# Side-chain swaps in a minibinder against a Drosophila UfSP protein

The target is the UfSP1/2/DUB catalytic domain-containing protein from Drosophila.

Target sequence: MATEKNAEDFGDSSTASLKIVPKDYAYPLLEDPQGALTSPTEGGQTLVTRGGFNYFHYGCDGHQDAGWGCGYRTLQSAISWLQRRRGLSDHVPSIREIQQILVALGDKGPQFVGSRDWIGTLEEFYVIDVLHQVPCKILHAKELGSAEILGQIRSYFEKYQGFIAMGGLGDTASKAITGYHCSARGRIFLQVVDPHFKGVPNRQQLIDQGYVRWVPVDEFPSSTYNLCLILQP

Starting binder sequence: RRFQLTLDEADERDLRDALDDFEAIRDFLRDNFGIDIPDDVEYQAFYNDNRDREGGRAFVFLNVINEDRPEYPRRIFFYRDRRR

Modelled complex:
């Protein structure tokens, strides 16, 4: 007879007690940065994120994170979407608080808190799981434009109208995917919300400067990508 | 339900080598921890080894996509205690 191994039920009792405190942003964060964006072609099928979120971007809370913080900013936008979708009055974690969560989980060592180390899609998933226990699915896309990956993205928007966090190994720039469009002629576009903006944004500025846009799938950089599909109905 | 499970070195190696074998993982959970997962759910498995960093751990993370059946595990962390 095999000896049973030790198990700890991690549900209610450990990292769920981490306190996420209120934040004092230098300006009211922009809501729904994609809200003025229209479909890239006439006709076809357009599927977009349902519900709103706050636009998190470089330096938006006084933390000087240009060059390394985009994964944290995409995660913060995703969490704001999730909290609004669920009707929660929770606070979105700061970069420091995200780092503390990953250390408490055991993903990172203690020196990670206060570092300038970036995070990727798996860390984003871990933080969402710790804070809100919402299921996610990770897609490892060797080719973003493959029929299999695009079919899964389409099905995700059809079922969830949710929020996707995306980053790659070659194209390491973190971004949100908030929409899918297939033109009448079969050309596929993804709606991108890019956190690399600096300054105080407005919606039209983000569109004009290319931070919020529909991107044809064939115009994304050649890269493998990881996608975090947040499975919140 | 989320679980944190402590692995010895042999169990870590066996689990890491079986990450793409759902039936082996299901049998491992049942046989070693008394944890049952349905045979018709989607799952994903990830291995991380951060033991070369201060305070880091090696762990396997199982993501069991079962949102319609809350009585089953959803996410399971298997890790090595650094003191073992």
């Amino acid at each position: 007879m095999a000896t049973e191994k030790n198990a700890e039920d991690f549900g209610d009792s450990s990292t769920a007690s981490l306190k996420i405190v209120p934040k004092d942003y230098a300006y009211p964060l922009l809501e729904d940065p994609q809200g003025a964006l229209t479909s890239p072609t006439e006709g076809g099928q357009t599927l977009v994120t349902r519900g709103g979120f706050n636009y998190f971007h470089y330096g938006c809370d006084g933390h000087q994170d240009a060059g390394w913080g985009c994964g944290y900013r995409t995660l913060q936008s995703a969490i704001s979407w999730l909290q609004r979708r669920r009707g929660l009055s929770d606070h979105v974690p700061s970069i420091r608080e995200i780092q503390q969560i990953l250390v408490a989980l055991g993903d990172k060592g203690p020196q990670f808190v206060g570092s300038r180390d970036w995070i990727g899609t798996l860390e984003e998933f871990y933080v969402i799981d710790v804070l809100h226990q919402v299921p996610c699915k990770i897609l490892h896309a060797k080719e973003l434009g493959s029929a299999e990956i695009l079919g899964q993205i389409r099905s995700y928007f059809e079922k969830y109208q949710g929020f996707i966090a995306m980053g790659g190994l070659g194209d390491t720039a973190s971004k949100a995917i908030t929409g899918y469009h297939c033109s009448a002629r079969g050309r596929i576009f993804l709606q991108v919300v890019d956190p690399h903006f600096k300054g105080v944004p407005n919606r039209q500025q983000l569109i004009d400067q290319g931070y919020v846009r529909w991107v044809p799938v064939d115009e994304f950089p050649s890269s493998t990508y990881n996608l975090c599909l947040i499975l919140q109905p | 339900r989320r679980f944190q499970l402590t692995l010895d070195e042999a169990d870590e190696r066996d689990l890491r080598d079986a990450l793409d074998d759902f039936e082996a993982i299901r049998d491992f959970l049942r046989d070693n921890f008394g944890i049952d997962i349905p045979d018709d759910v989607e799952y994903q498995a990830f291995y991380n080894d951060n033991r070369d960093r201060e305070g880091g751990r090696a762990f396997v993370f199982l993501n069991v996509i079962n949102e319609d059946r809350p009585e089953y595990p959803r996410r399971i962390f298997f890790y090595r205690d650094r003191r073992r």

Every structure and binding outcome here is a computed prediction, not a measurement.

## 1. Positions 3, 44 and 46

With methionine in place of the binder's Phe3 and leucine in place of both Gln44 and Phe46, the predicted interaction suffers badly. In the baseline, here the starting design, Gln44 hydrogen-bonds to the backbone of target Ile138, and Phe46 rests against target Leu122 and Ile138. The variant cannot be placed reliably on the target, and no single swap can be blamed.

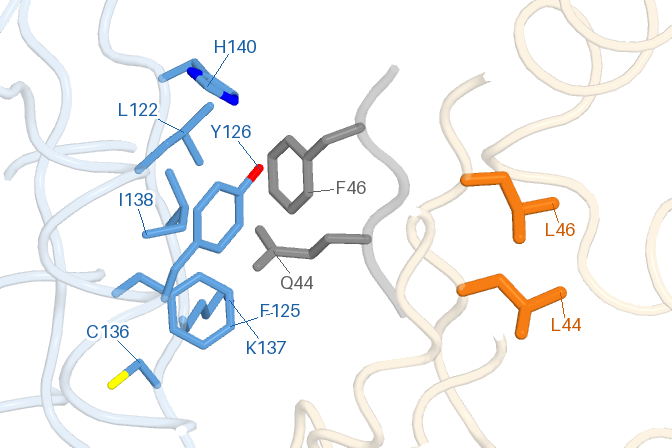
Leucines (orange) in place of Gln44 and Phe46 (gray), overlaid on the baseline pose beside target Leu122, Lys137 and Ile138 (blue). These views use one predicted model apiece and draw its polar contacts as dashes; the text counts only contacts that most of the models share.

## 2. Position 48

With arginine in place of Asn48, the modelled grip tightens. The asparagine only grazes the target, whereas arginine forms salt bridges with target Asp107 and Glu123. Reaching these acids probably outweighs repulsion from nearby target Lys108. Arg48 joins the baseline.

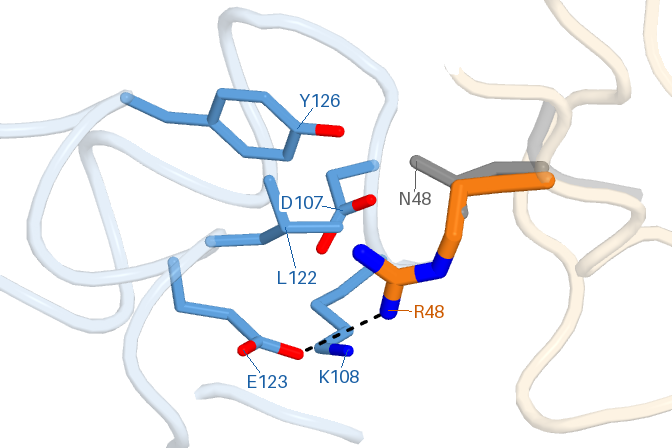
Arginine in place of Asn48, with target Asp107, Lys108 and Glu123.

## 3. Positions 2, 33 and 48

Computationally, a binder with alanine in place of Arg2, aspartate in place of Phe33 and glutamine in place of Arg48 binds less favorably than the baseline. Ala2 keeps the backbone hydrogen bond to target Phe10 but loses the salt bridge to target Asp129. Asp33 gives up packing along target Lys5 to Ala7, and neutral Gln48 forfeits the arginine's salt bridges. Any of these losses could contribute.

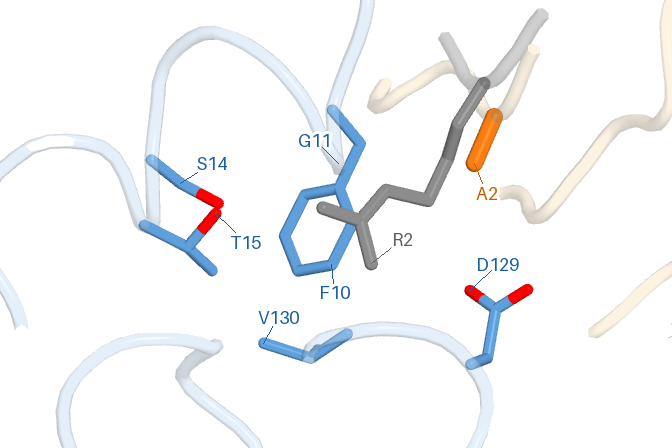
Alanine in place of Arg2, with target Phe10, Asp129 and Val130.

## 4. Positions 42 and 55

Alanine in place of Glu42, together with tyrosine in place of Gly55, is predicted to be highly detrimental to binding. No dependable pose emerges. Alanine cannot keep Glu42's salt bridge to target Lys137, and tyrosine may strain or crowd the binder loop near target Gly109, but the effects cannot be separated.

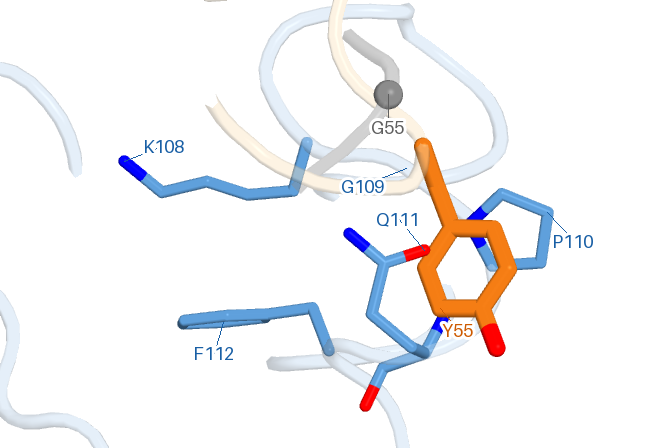
Tyrosine in place of Gly55, overlaid on the baseline pose beside target Gly109, Pro110 and Gln111.

## 5. Position 61

Between the baseline and a variant with tyrosine in place of Phe61, the better predicted binder is the baseline. The ring still lies against target Phe125 and Tyr126 and adds a hydrogen bond to target Asp129, but binder Arg75 loses its packing against target Phe125. The added hydroxyl may crowd this patch, costing more than its bond returns.

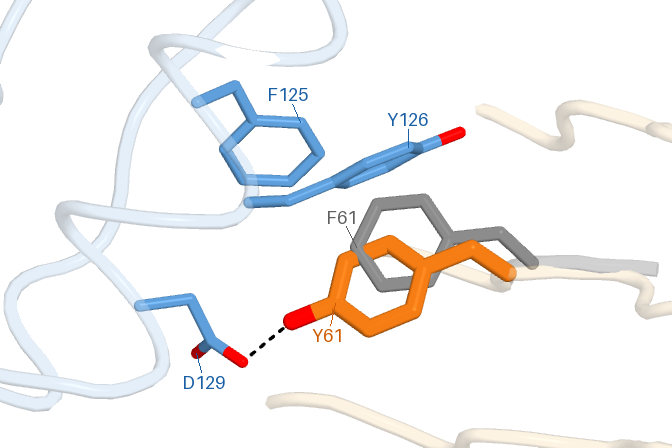
Tyrosine in place of Phe61, with target Phe125, Tyr126 and Asp129.

## 6. Positions 59 and 63

With tyrosine in place of Phe59 and methionine in place of Asn63, both in the third strand, the computed interaction suffers severely. In the baseline, Phe59 contacts target Asp107 and Tyr126, while Asn63 hydrogen-bonds to the backbone of target Cys136. Methionine lacks the amide for that bond, a plausible cost, though the variant's pose is too uncertain to confirm it.

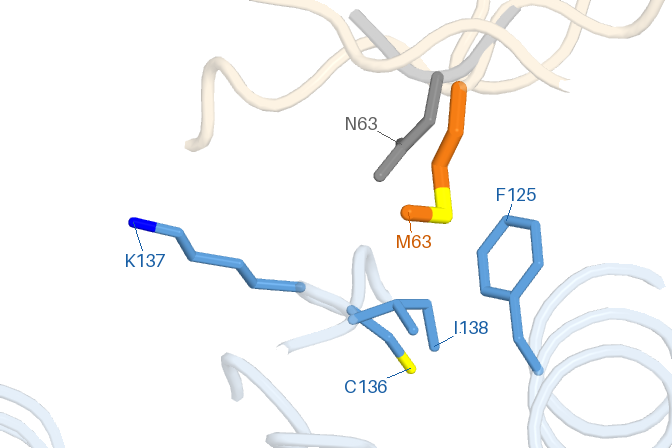
Methionine in place of Asn63, with target Phe125 and Cys136.

## 7. Position 33

Leucine in place of Phe33 loosens the predicted grip. From the binder's second helix, phenylalanine covers target Lys5, Asn6 and Ala7, a stretch that leucine hardly reaches. The broad ring seems to suit this surface better. Binder Phe59 also shifts from target Tyr126 to Gly106.

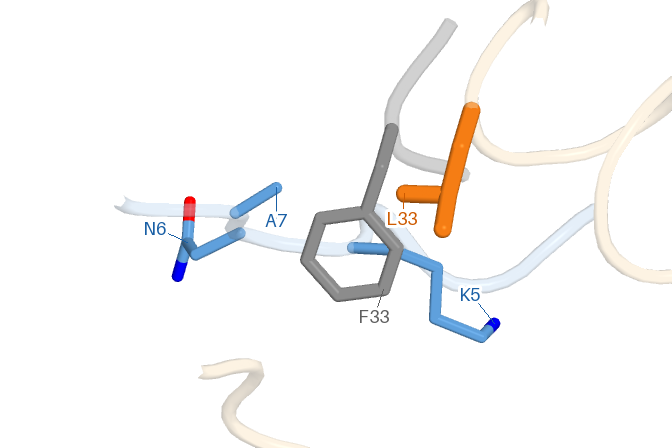
Leucine in place of Phe33, with target Lys5, Asn6 and Ala7.

## 8. Position 81

In the calculation, a binder carrying isoleucine in place of Asp81 compares unfavorably with the baseline. Neither loop residue makes lasting contact with the target. Elsewhere, Arg48 gains packing against target Leu122, and Phe59 again trades target Tyr126 for Gly106. These contacts do not clearly explain the result.

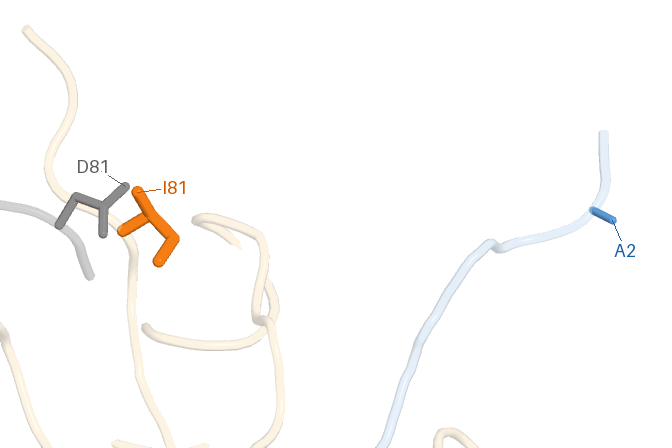
Isoleucine in place of Asp81, with target Ala2.

## 9. Positions 5, 36 and 61

For predicted binding, combining alanine in place of Leu5, glutamate in place of Asp36 and valine in place of Phe61 is beneficial. Ala5 still meets target Ala7, and binder Phe3 now settles against target Ala7 and Glu8. Val61 keeps target Tyr126 but releases Phe125, while Glu36 has no stable target partner. Smaller side chains may let the binder's strands sit more snugly, though no swap is tested alone. All three enter the baseline.

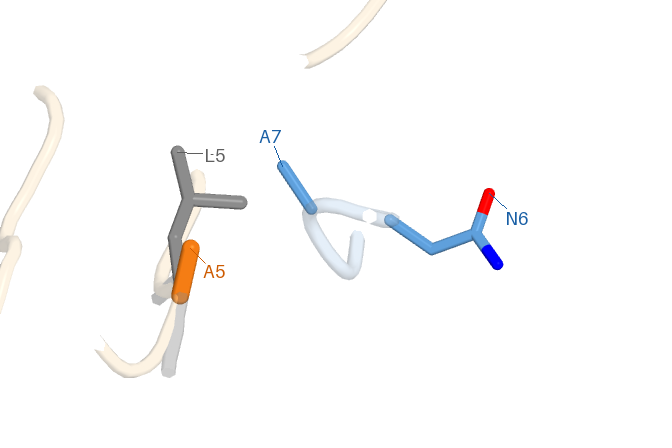
Alanine in place of Leu5, with target Asn6 and Ala7.

## 10. Positions 3, 32 and 82

This variant has tyrosine in place of Phe3, leucine in place of Asn32 and methionine in place of Arg82. The baseline is by far the better predicted binder. Tyr3 preserves the packing along target Ala7 to Asp9, and the other positions had only glancing contacts. The cost may be indirect, since binder Glu54 loses its salt bridge to target Lys108 and its backbone bond to target Gly109.

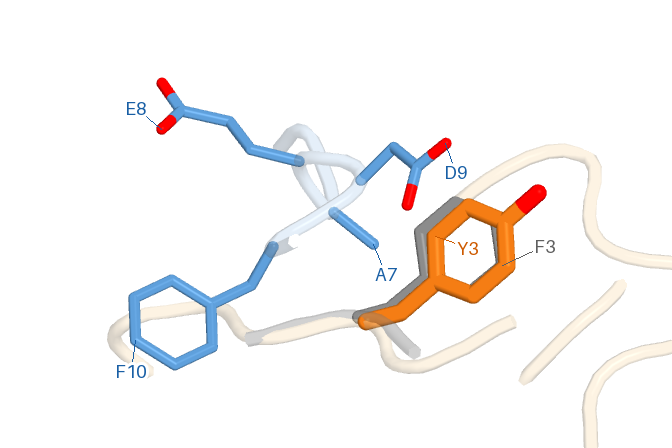
Tyrosine in place of Phe3, with target Ala7, Glu8 and Asp9.

## 11. Positions 31 and 78

With glutamate in place of Asp31 and leucine in place of Phe78, the modelled interaction benefits. Neither new residue consistently touches the target, so the cause is unclear. Backbone pairing shifts along the binder's first strand: Thr6 gains a hydrogen bond with target Asn6, while Arg2 loses its bond with target Phe10. Both swaps are carried forward.

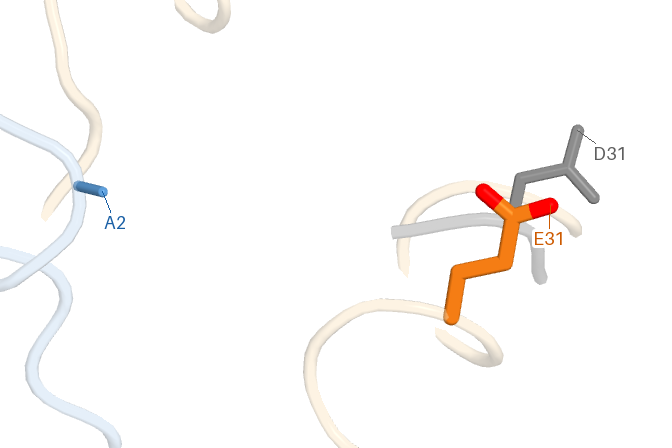
Glutamate in place of Asp31, with target Ala2.

## 12. Positions 6, 9 and 75

With aspartate in place of Thr6, asparagine in place of Glu9 and valine in place of Arg75, the predicted grip loosens sharply. Asp6 loses the hydrogen bonds to target Asn6. Val75 still touches target Phe125 and Asp129 but cannot form a salt bridge. Binder Arg74 pairs with that acid instead, apparently without making up for the losses. Position 9 stays off the interface.

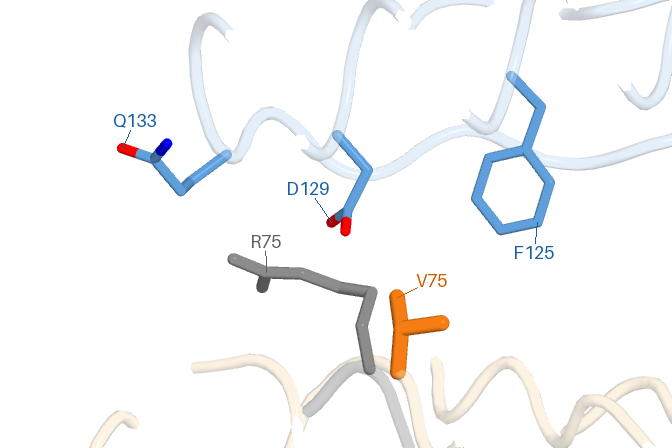
Valine in place of Arg75, with target Phe125, Asp129 and Gln133.

## 13. Position 63

A binder with histidine in place of Asn63 is computed to bind far less favorably than the baseline. Histidine retains contact with target Phe125 but loses the hydrogen bond to the backbone of target Cys136. Salt bridges from Glu42 to target Lys137 and from Glu54 to target Lys108 also disappear. This lone swap suggests that the site needs asparagine's compact amide, which fits the methionine result in variant 6.

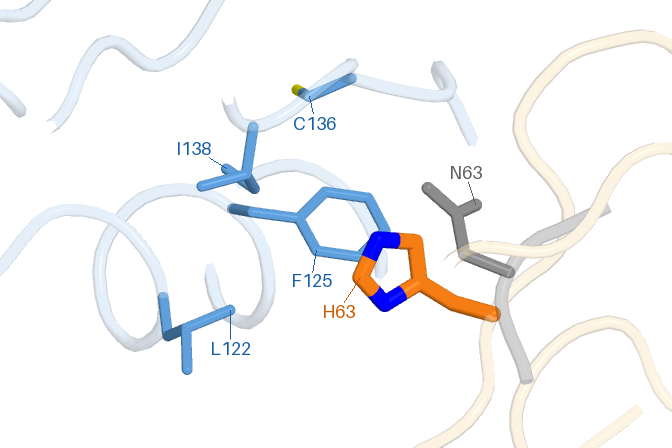
Histidine in place of Asn63, with target Phe125, Cys136 and Ile138.

## 14. Positions 5, 48 and 63

Leucine in place of Ala5, asparagine in place of Arg48 and histidine in place of Asn63 are together strongly detrimental to predicted binding. The variant has no trustworthy pose. Still, histidine already does poorly alone, and asparagine removes the charge that pairs with target Asp107 and Glu123. Leucine's share is unknown.

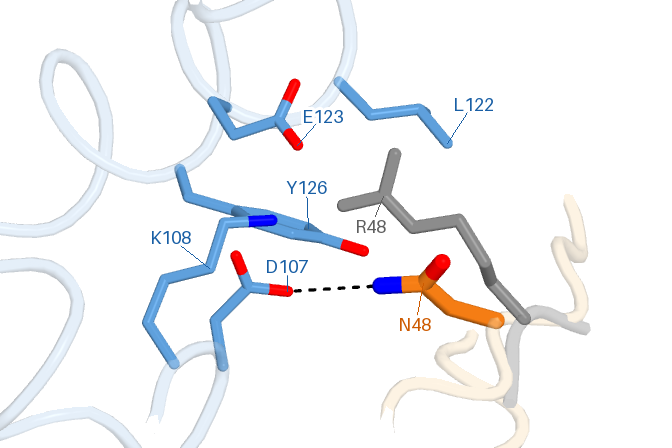
Asparagine in place of Arg48, with target Asp107, Leu122 and Glu123.

## 15. Positions 3, 5 and 77

Against a variant with tyrosine in place of Phe3, leucine in place of Ala5 and leucine in place of Phe77, the baseline is expected to be much the better binder. Tyr3 contacts target Asp9 instead of Ala7, Leu5 stays on target Ala7, and Leu77 keeps target Leu105 but loses Tyr126. Binder Arg57 and Arg82 also lose hydrogen bonds to the target backbone. Added bulk in the first strand or the missing ring at 77 could be responsible.

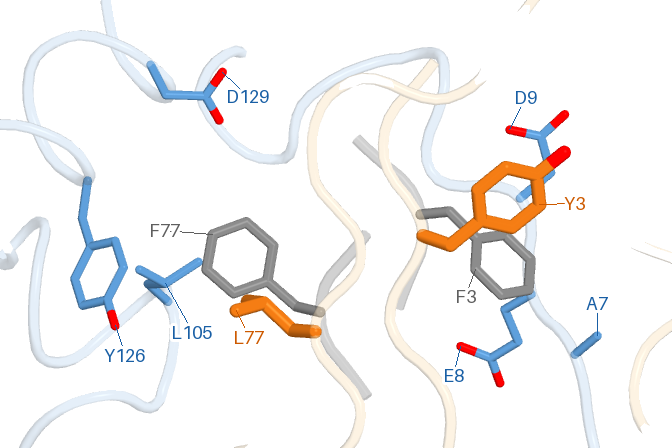
Leucine in place of Phe77 and tyrosine in place of Phe3, with target Ala7, Asp9, Leu105 and Tyr126.

## What the predictions favor

The best design is variant 11, predicted to bind far better than the start. It carries Ala5, Glu31, Glu36, Arg48, Val61 and Leu78.

Final sequence: RRFQATLDEADERDLRDALDDFEAIRDFLRENFGIEIPDDVEYQAFYRDNRDREGGRAFVVLNVINEDRPEYPRRIFLYRDRRR

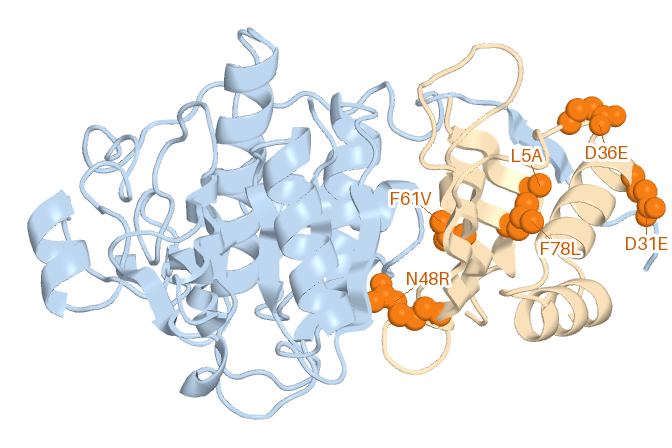
The final complex, with the target pale blue, the binder pale orange and side chains that differ from the start as orange spheres.

The clearest preferences come from single swaps. The predictions favor arginine at binder position 48 to reach target Asp107 and Glu123, asparagine at 63 to bond with the backbone of target Cys136, and phenylalanine at 33 against target Ala7.

Combined swaps give weaker support to the rest of the interface. They favor Glu42 opposite target Lys137, Arg75 opposite target Asp129, and Thr6 and Gln44 for hydrogen bonds to the target backbone. Aromatic Phe46, Phe59 and Phe77 cover a largely hydrophobic surface that includes target Leu105, Leu122, Phe125, Tyr126 and Ile138, while small nonpolar residues suffice at binder positions 5 and 61.

The predictions disfavor tyrosine at 61, bulkier residues at 63 and removal of the charges that pair with the target. Tyrosine at 3 is also suspect, though never tested alone.